Minibinder design against a DUF861 domain-containing protein from Pseudomonadota

Target sequence, possibly a single domain of the protein: MIPFKLDMDRVPLDDWGTPEDIGAQSLGPAPRVAGKILFGTLDSPVSGGLYAATRGRYRVTYPFDEHATLLDGQLALTDEDNGRTVVYGPGDSWIIAAGSTIVWDIRSEGVRKSYLAVSPGAKAA

Starting minibinder, 64 residues: MSEELREEIEELREILEEMKKGNAKPKKYVIGGKEFTIKNKSSPWAFELLRFFLRELEEEEKRR

Co-folded model of the target and the binder:
């Protein structure tokens, strides 16, 4: 069991750089991004863990399906397919399908999420 | 031309294998006219996007 509690202690995260280093595009000054895989591996069909980002905006096209819960901060996500924007706070969650293009707008000093990612190859198996 | 594409495909496959082992060296690569920056500790997003690009190159090879 890997718990993700809203009041959990902060754990060290790996420096994943900027949105460009994770295949996204900054829409202004680049935020810093970080994360840690806690379930599965880099290449496993299903993996999950923690992700954090500092204030800023970026666009990303998702390479996998994702379920995530915001643990800290305030985040707005815009789905470019329909222009819909939803604002999330701690405890709120989303599902993003692979191939979706999403604009991340980190409105607090930083955000932190727990996530589960399902690779397209896993669904094809 | 097919040989160049085939070499790029093989290079990207090797990079992905090194990433899986945690042995990828942090540096900039140019494959298929695109630049990639690989981190010592890679994200799942970076890994899956490189795998997607590999598939695109492989499908291009089949068209030729």
């Amino acid at each position: 069991m890997i718990p993700f509690k809203l009041d959990m202690d902060r754990v060290p995260l790996d420096d994943w750089g900027t949105p460009e280093d994770i295949g996204a595009q900054s829409l202004g000054p680049a935020p810093r991004v970080a994360g840690k895989i806690l379930f599965g591996t880099l290449d496993s069909p299903v993996s999950g863990g923690l992700y954090a980002a500092t204030r800023g905006r970026y666009r990303v096209t998702y390479p996998f399906d994702e379920h995530a819960t915001l643990l800290d901060g305030q985040l707005a996500l815009t789905d470019e397919d329909n222009g819909r924007t939803v604002v999330y706070g701690p405890g709120d969650s989303w599902i993003i399908a692979a191939g979706s293009t999403i604009v991340w707008d980190i409105r607090s000093e930083g955000v932190r999420k727990s996530y589960l990612a399902v690779s397209p190859g896993a669904k094809a198996a | 031309m097919s040989e160049e594409l085939r070499e790029e495909i093989e290079e990207l496959r090797e990079i992905l294998e090194e990433m899986k082992k945690g042995n990828a060296k942090p540096k900039k690569y140019v494959i298929g006219g695109k630049e990639f920056t690989i981190k010592n500790k890679s994200s799942p997003w970076a890994f899956e996007l490189l795998r997607f690009f590999l598939r695109e190159l492989e499908e291009e090879e089949k068209r030729r």

The site combined hydrophobic target residues, including Trp16, Ile37, Leu42, Pro63 and Phe64, with the acidic Asp14, Asp21 and Asp43. The starting binder laid its second helix across the hydrophobic surface, while lysines from the preceding loop and the first helix met the acids. All structures and effects here were predicted, and none was measured.

Each design was compared with the baseline, the best design up to that point. Edited positions belong to the binder, and target residues are marked as such.

Design 1. Lys20 to Ala with Ala46 to Leu ranked better and became the baseline. In the first helix, Ala20 still touched target Asp43 but gave up the lysine's salt bridge. In the second helix, Leu46 only grazed target Asp21 and Ile22, as alanine had. Binder Pro44 gained target Leu42, and binder Trp45 exchanged target Trp16, Tyr51 and Lys113 for Val60, so the benefit may have come from a resettling of the helix.

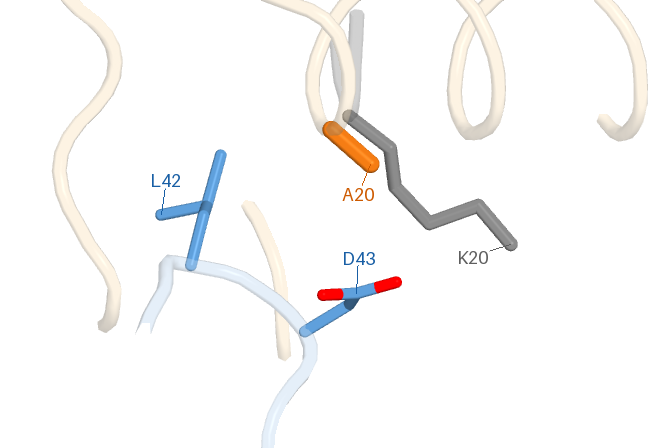
Lys20 to Ala beside target Leu42 and Asp43, with the old side chain gray, the new one orange and target residues blue. In every panel, a dashed line is a polar contact in that particular model; some don't hold up in repeat predictions, and the text doesn't count them.

Design 2. Met19 to Phe with Leu46 to Val was strongly disfavored by the calculation and was dropped. Met19, in the first helix, had only brushed target Leu42, and Leu46 had been similarly peripheral. The variant could not be placed reliably, so contacts offered no explanation, although valine's branching near the backbone generally suits helices poorly.

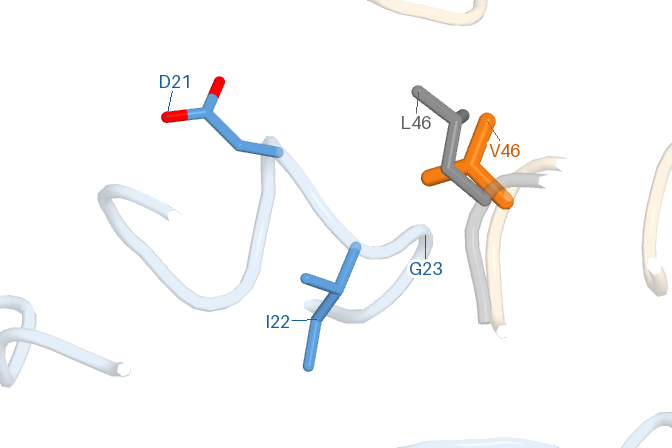
Leu46 to Val, with target Asp21, Ile22 and Gly23.

Design 3. Thr37 to Asn with Phe47 to Tyr improved predicted binding, and both were kept. On the second strand, Asn37 turned a marginal contact with target Asp21 into a hydrogen bond. Binder Lys39 lost its salt bridge to that acid and bonded to the backbone of target Asp15. Tyr47 lay against target Leu42 and Asp43 just as phenylalanine had, leaving the rearranged polar contacts as a plausible cause.

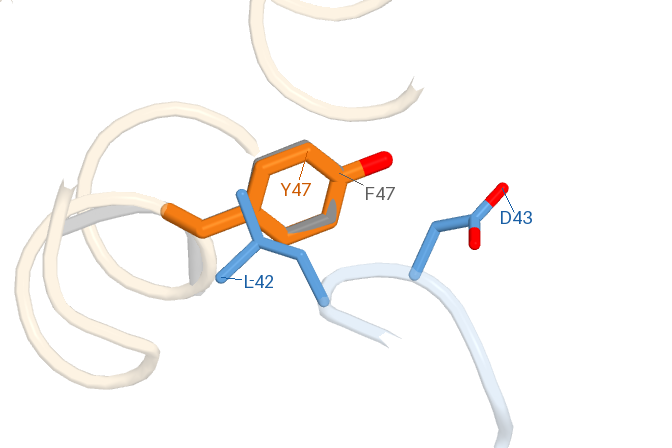
Phe47 to Tyr, with target Leu42 and Asp43.

Design 4. Leu46 to Phe with Arg51 to Met ranked worse, and the baseline stood. The larger ring at 46 made no firmer contact with target Asp21 or Ile22, and Met51, further along the helix, lost arginine's faint touch on target Ser119. Binder Asn37 and Lys39 also lost their new hydrogen bonds, with the lysine returning to target Asp21, which may account for the decline.

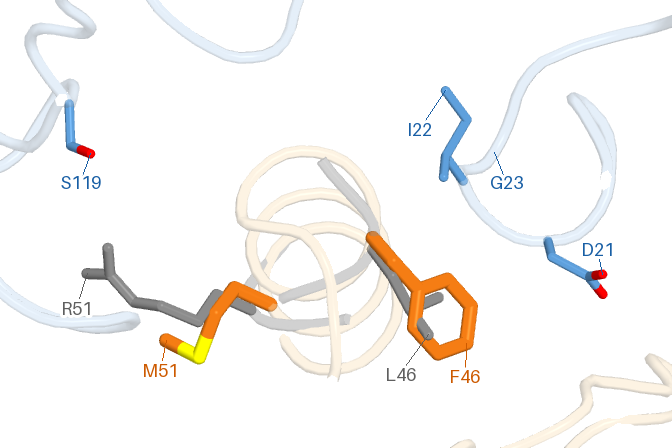
Leu46 to Phe and Arg51 to Met, with target Asp21, Ile22, Gly23 and Ser119.

Design 5. Trp45 to Met with Leu49 to His was predicted to be advantageous and was carried forward. In the baseline, Trp45 had spread across target Trp16, Ile22, Tyr51, Tyr62, Pro63, Phe64 and Tyr115. The slimmer, flexible methionine settled on target Val60, Tyr62, Pro63 and Phe64. Where Leu49 had scarcely reached target Gly23, His49 rested on target Gly23 and Pro63 and hydrogen-bonded to the backbone of target Thr61. Either an easier hydrophobic fit or the added polar contact could have helped.

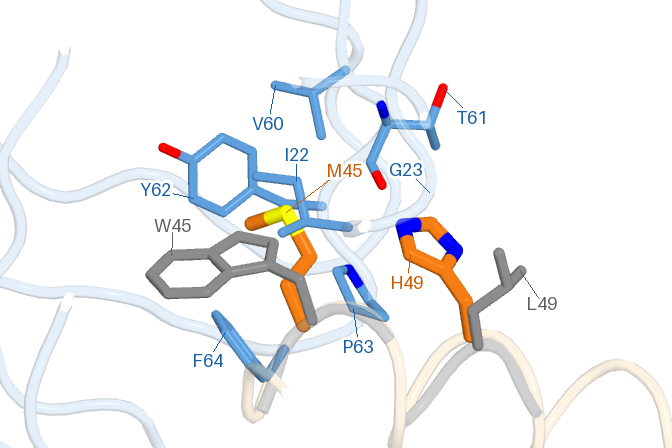
Trp45 to Met and Leu49 to His, with target Ile22, Gly23 and Val60 through Phe64.

Design 6. Glu7 to Arg with Ser42 to Pro was favored by the calculation and gave the next baseline. Position 7, in the first helix, had no lasting target contact in either form, and loop position 42 only skimmed target Trp16 and Leu42. The backbone of binder Lys41, however, gained a hydrogen bond to target Trp16. Proline restricts backbone motion and may have held the loop in a suitable shape.

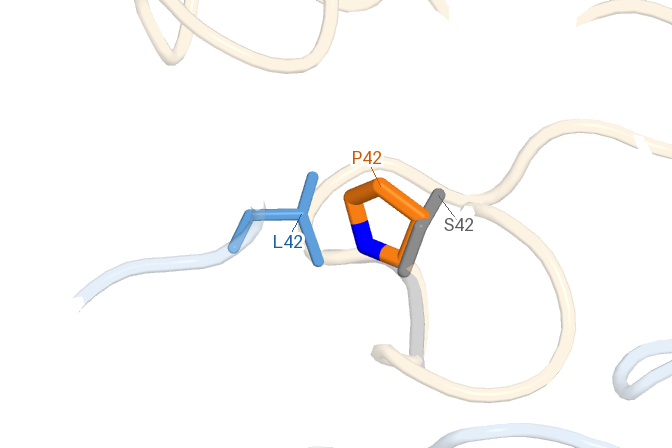
Ser42 to Pro, with target Leu42.

Design 7. Lys41 to Gln with Leu46 to Val ranked far worse and was discarded. Gln41 kept the loop's contact with target Asp14 and its backbone bond to target Trp16, while removing a positive charge near both Asp14 and Lys36 of the target. Val46 still met target Ile22, as Leu46 by then did, but binder Ser43 lost that contact. These small differences did not explain so large a fall.

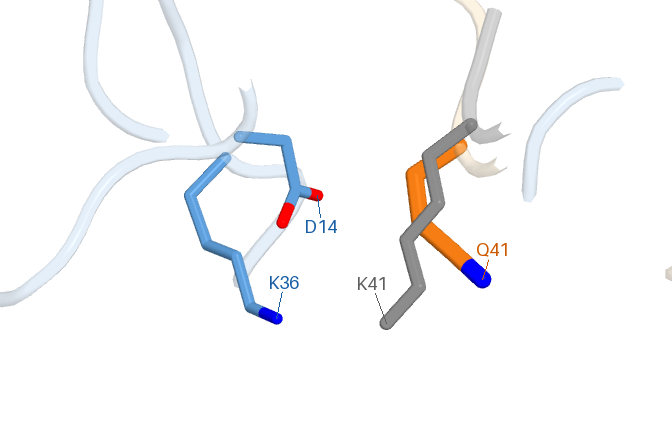
Lys41 to Gln, with target Asp14 and Lys36.

Design 8. Met19 to Asn with Ser43 to Trp sharply reduced predicted binding, and neither was kept. Met19 had rested on target Leu42, and the small loop residue Ser43 on target Trp16 and Ile22. No dependable binding arrangement emerged. Tryptophan may have been too bulky for the serine's space, and polar asparagine a poor partner for leucine.

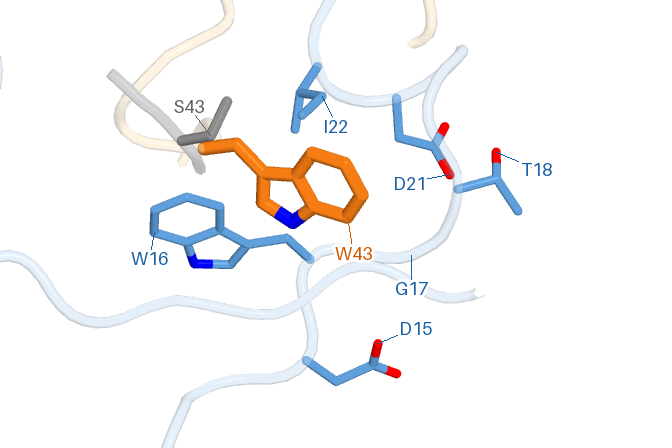
Ser43 to Trp, with target Asp15 through Thr18, Asp21 and Ile22.

Design 9. Ser43 to Leu with Pro44 to Thr was predicted to be very damaging and was set aside. Pro44, at the start of the second helix, had fitted against target Trp16, Ile37 and Leu42. The variant's placement was uncertain. Crowding at 43 would agree with design 8, but putting a hydroxyl group in place of proline's nonpolar ring could also have been costly.

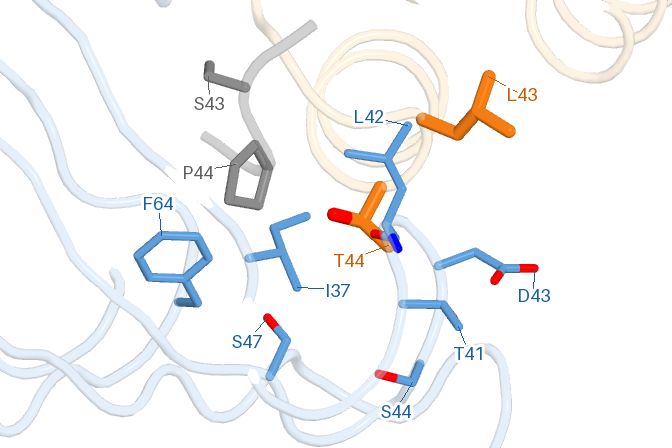
Ser43 to Leu and Pro44 to Thr, overlaid on the baseline pose, with target Ile37, Leu42, Asp43 and Phe64.

Design 10. Met45 to Tyr with His49 to Phe ranked far worse, leaving the baseline in place. The calculation found no trustworthy pose. A rigid ring with a polar tip may have fitted poorly where methionine had adapted to target Ile22, Val60 and their neighbors, and phenylalanine could not supply histidine's hydrogen bond to target Thr61.

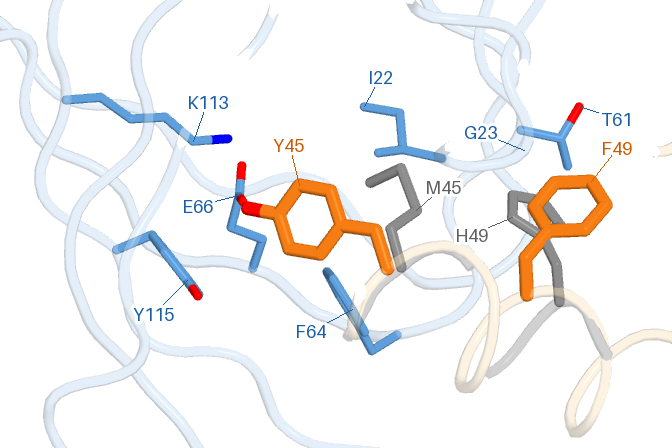
Met45 to Tyr and His49 to Phe, with target Ile22, Gly23, Thr61, Phe64 and Tyr115.

Design 11. Asn37 to Lys with Met45 to Trp was disfavored and was not adopted. Lys37 replaced the hydrogen bond to target Asp21 with a salt bridge, and Trp45 added target Trp16 to methionine's contacts. Yet binder Ser43 and Leu46 both lost target Ile22, suggesting that the large ring gained contact at its neighbors' expense.

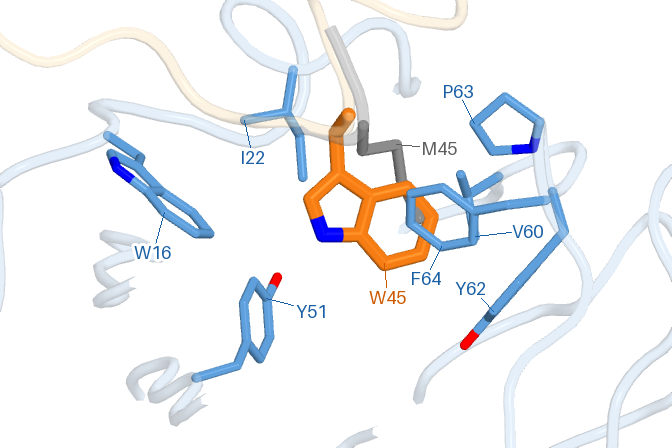
Met45 to Trp, with target Trp16, Ile22, Tyr51, Val60 and Tyr62 through Phe64.

Design 12. With Pro42 to Ile and Tyr47 to Ile, predicted binding was greatly reduced, and the baseline stayed. The new contacts could not be modelled with confidence. Possible causes were a looser loop without proline and the loss of the flat ring that had covered target Leu42 and Asp43.

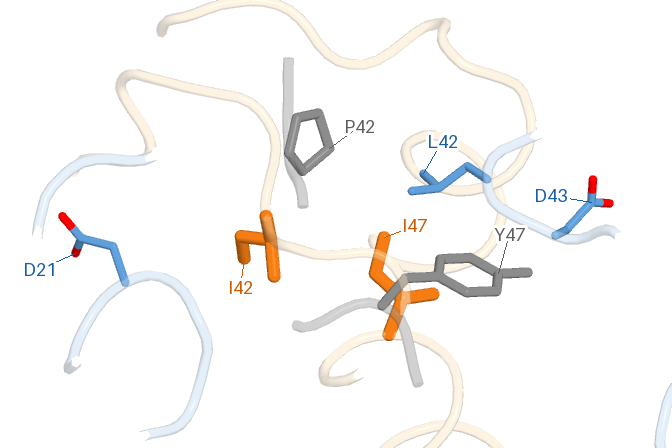
Pro42 to Ile and Tyr47 to Ile, overlaid on the baseline pose, with target Asp21, Leu42 and Asp43.

Design 13. His49 to Ser with Arg51 to Phe ranked worse and was dropped. Serine, probably too short, lost histidine's contact with target Gly23 and its bond to target Thr61, and only just reached target Pro63. Position 51 merely traded target Ala122 for Gly121, so the clearer loss lay at 49.

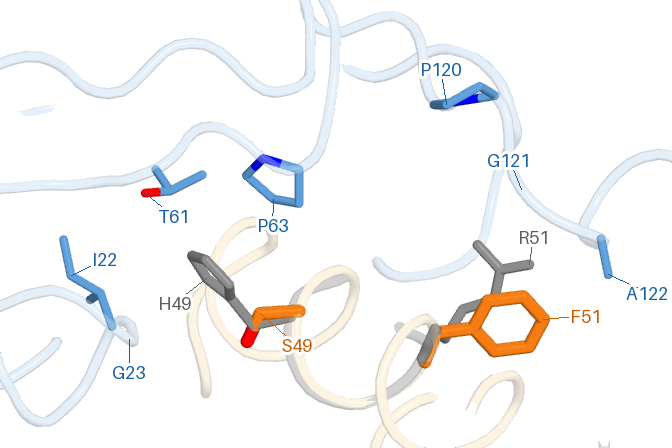
His49 to Ser and Arg51 to Phe, with target Gly23, Thr61, Pro63, Gly121 and Ala122.

Design 14. Ala20 to Phe with Tyr47 to Glu was heavily disfavored and was not retained. Both positions lost target Asp43, although Glu47 still touched target Leu42. The binder shifted, bringing its Phe36 and Asn37 to target Gly23 and Glu20, while its Lys39 and Lys41 lost packing against target Trp16 and Asp14. Repulsion between glutamate and target Asp43, or excess bulk at 20, could have driven the move.

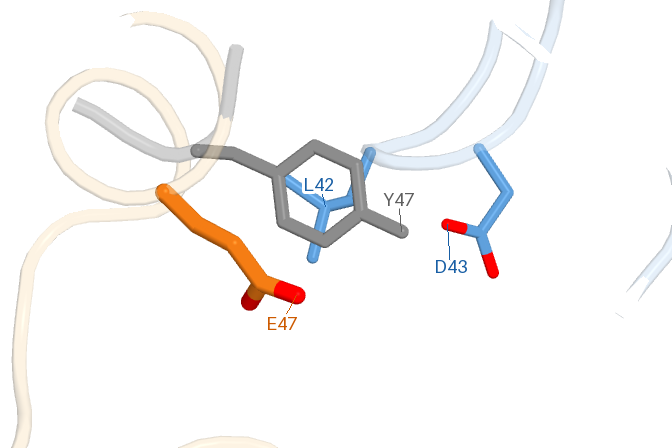
Tyr47 to Glu, with target Leu42 and Asp43.

Design 15. Glu48 to Trp with Phe52 to Val, both in the second helix, ranked better and became the baseline. Trp48 preserved glutamate's contacts with target Pro63, Phe64 and Ser119, reached target Asp43 and hydrogen-bonded to the backbone of target Leu42. Val52 kept target Pro63 but released Pro120. Binder Lys41 gained a salt bridge to target Asp14, whereas binder His49 lost target Pro63 and its bond to Thr61, so that bond appeared dispensable here.

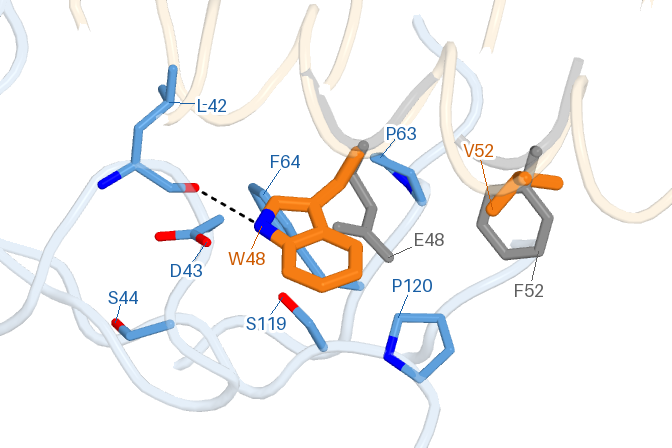
Glu48 to Trp and Phe52 to Val, with target Leu42, Asp43, Pro63, Phe64, Ser119 and Pro120.

Design 16. Trp48 to Ala with Arg55 to Leu left predicted binding about unchanged, and the baseline was retained. Ala48 touched only target Pro63 and Phe64, and Leu55 lost a glancing contact with target Pro120. Binder His49 regained target Pro63 and bonded to the backbones of target Gly23 and Thr61, perhaps in compensation. The gain in design 15 may therefore have owed more to removing glutamate or shrinking residue 52 than to tryptophan itself.

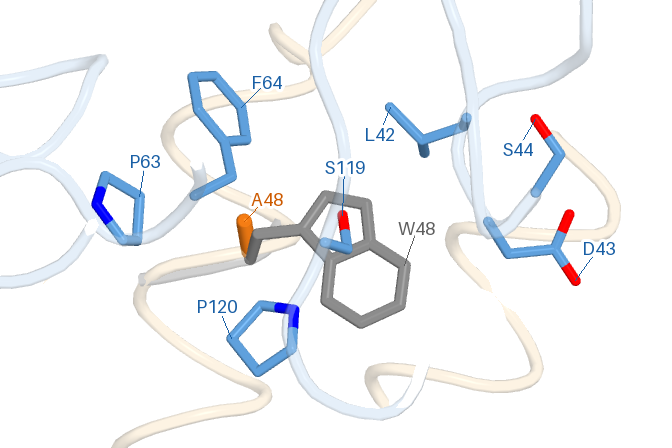
Trp48 to Ala, with target Leu42, Asp43, Pro63, Phe64, Ser119 and Pro120.

Design 15 was the best overall, combining the edits of designs 1, 3, 5, 6 and 15. It ranked far better than the start, and its interface was predicted with confidence.

Final sequence: MSEELRREIEELREILEEMAKGNAKPKKYVIGGKEFNIKNKPSPMLYWHLRVFLRELEEEEKRR

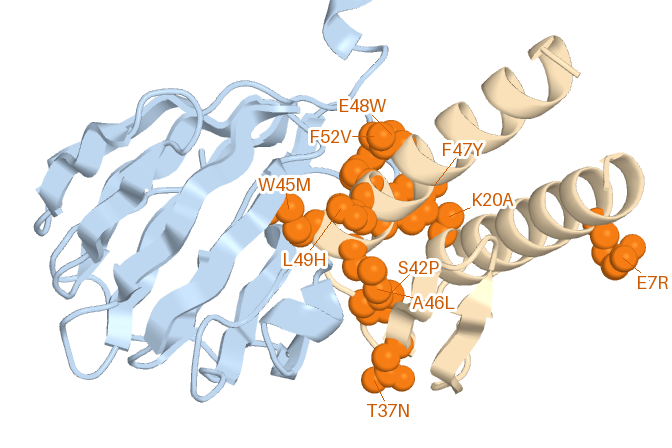
The final complex, with the target pale blue, the binder pale orange and side chains that differ from the start as orange spheres.

The predictions favored an interface carried by the binder's second helix and the loop before it. At its center were nonpolar Pro44 against target Trp16, Ile37 and Leu42, flexible Met45 among target Val60, Tyr62, Pro63 and Phe64, Leu46 on target Ile22, and an aromatic residue at 47 over target Leu42 and Asp43. The preferred binders also had proline at 42, small residues at 20 and 43, histidine at 49 and valine at 52, while 48 tolerated tryptophan or alanine. Binder Asn37, Lys39 and Lys41 supplied polar partners for target Asp21 and Asp14.

Designs ranked worse when they carried bulk at binder position 20 or 43, a large aromatic in place of Met45, valine or phenylalanine at 46, isoleucine or an acid at 47, serine or phenylalanine at 49, or a replacement for Met19 or Arg51. Because all edits came in pairs, these preferences remained inferences, best supported where several designs agreed.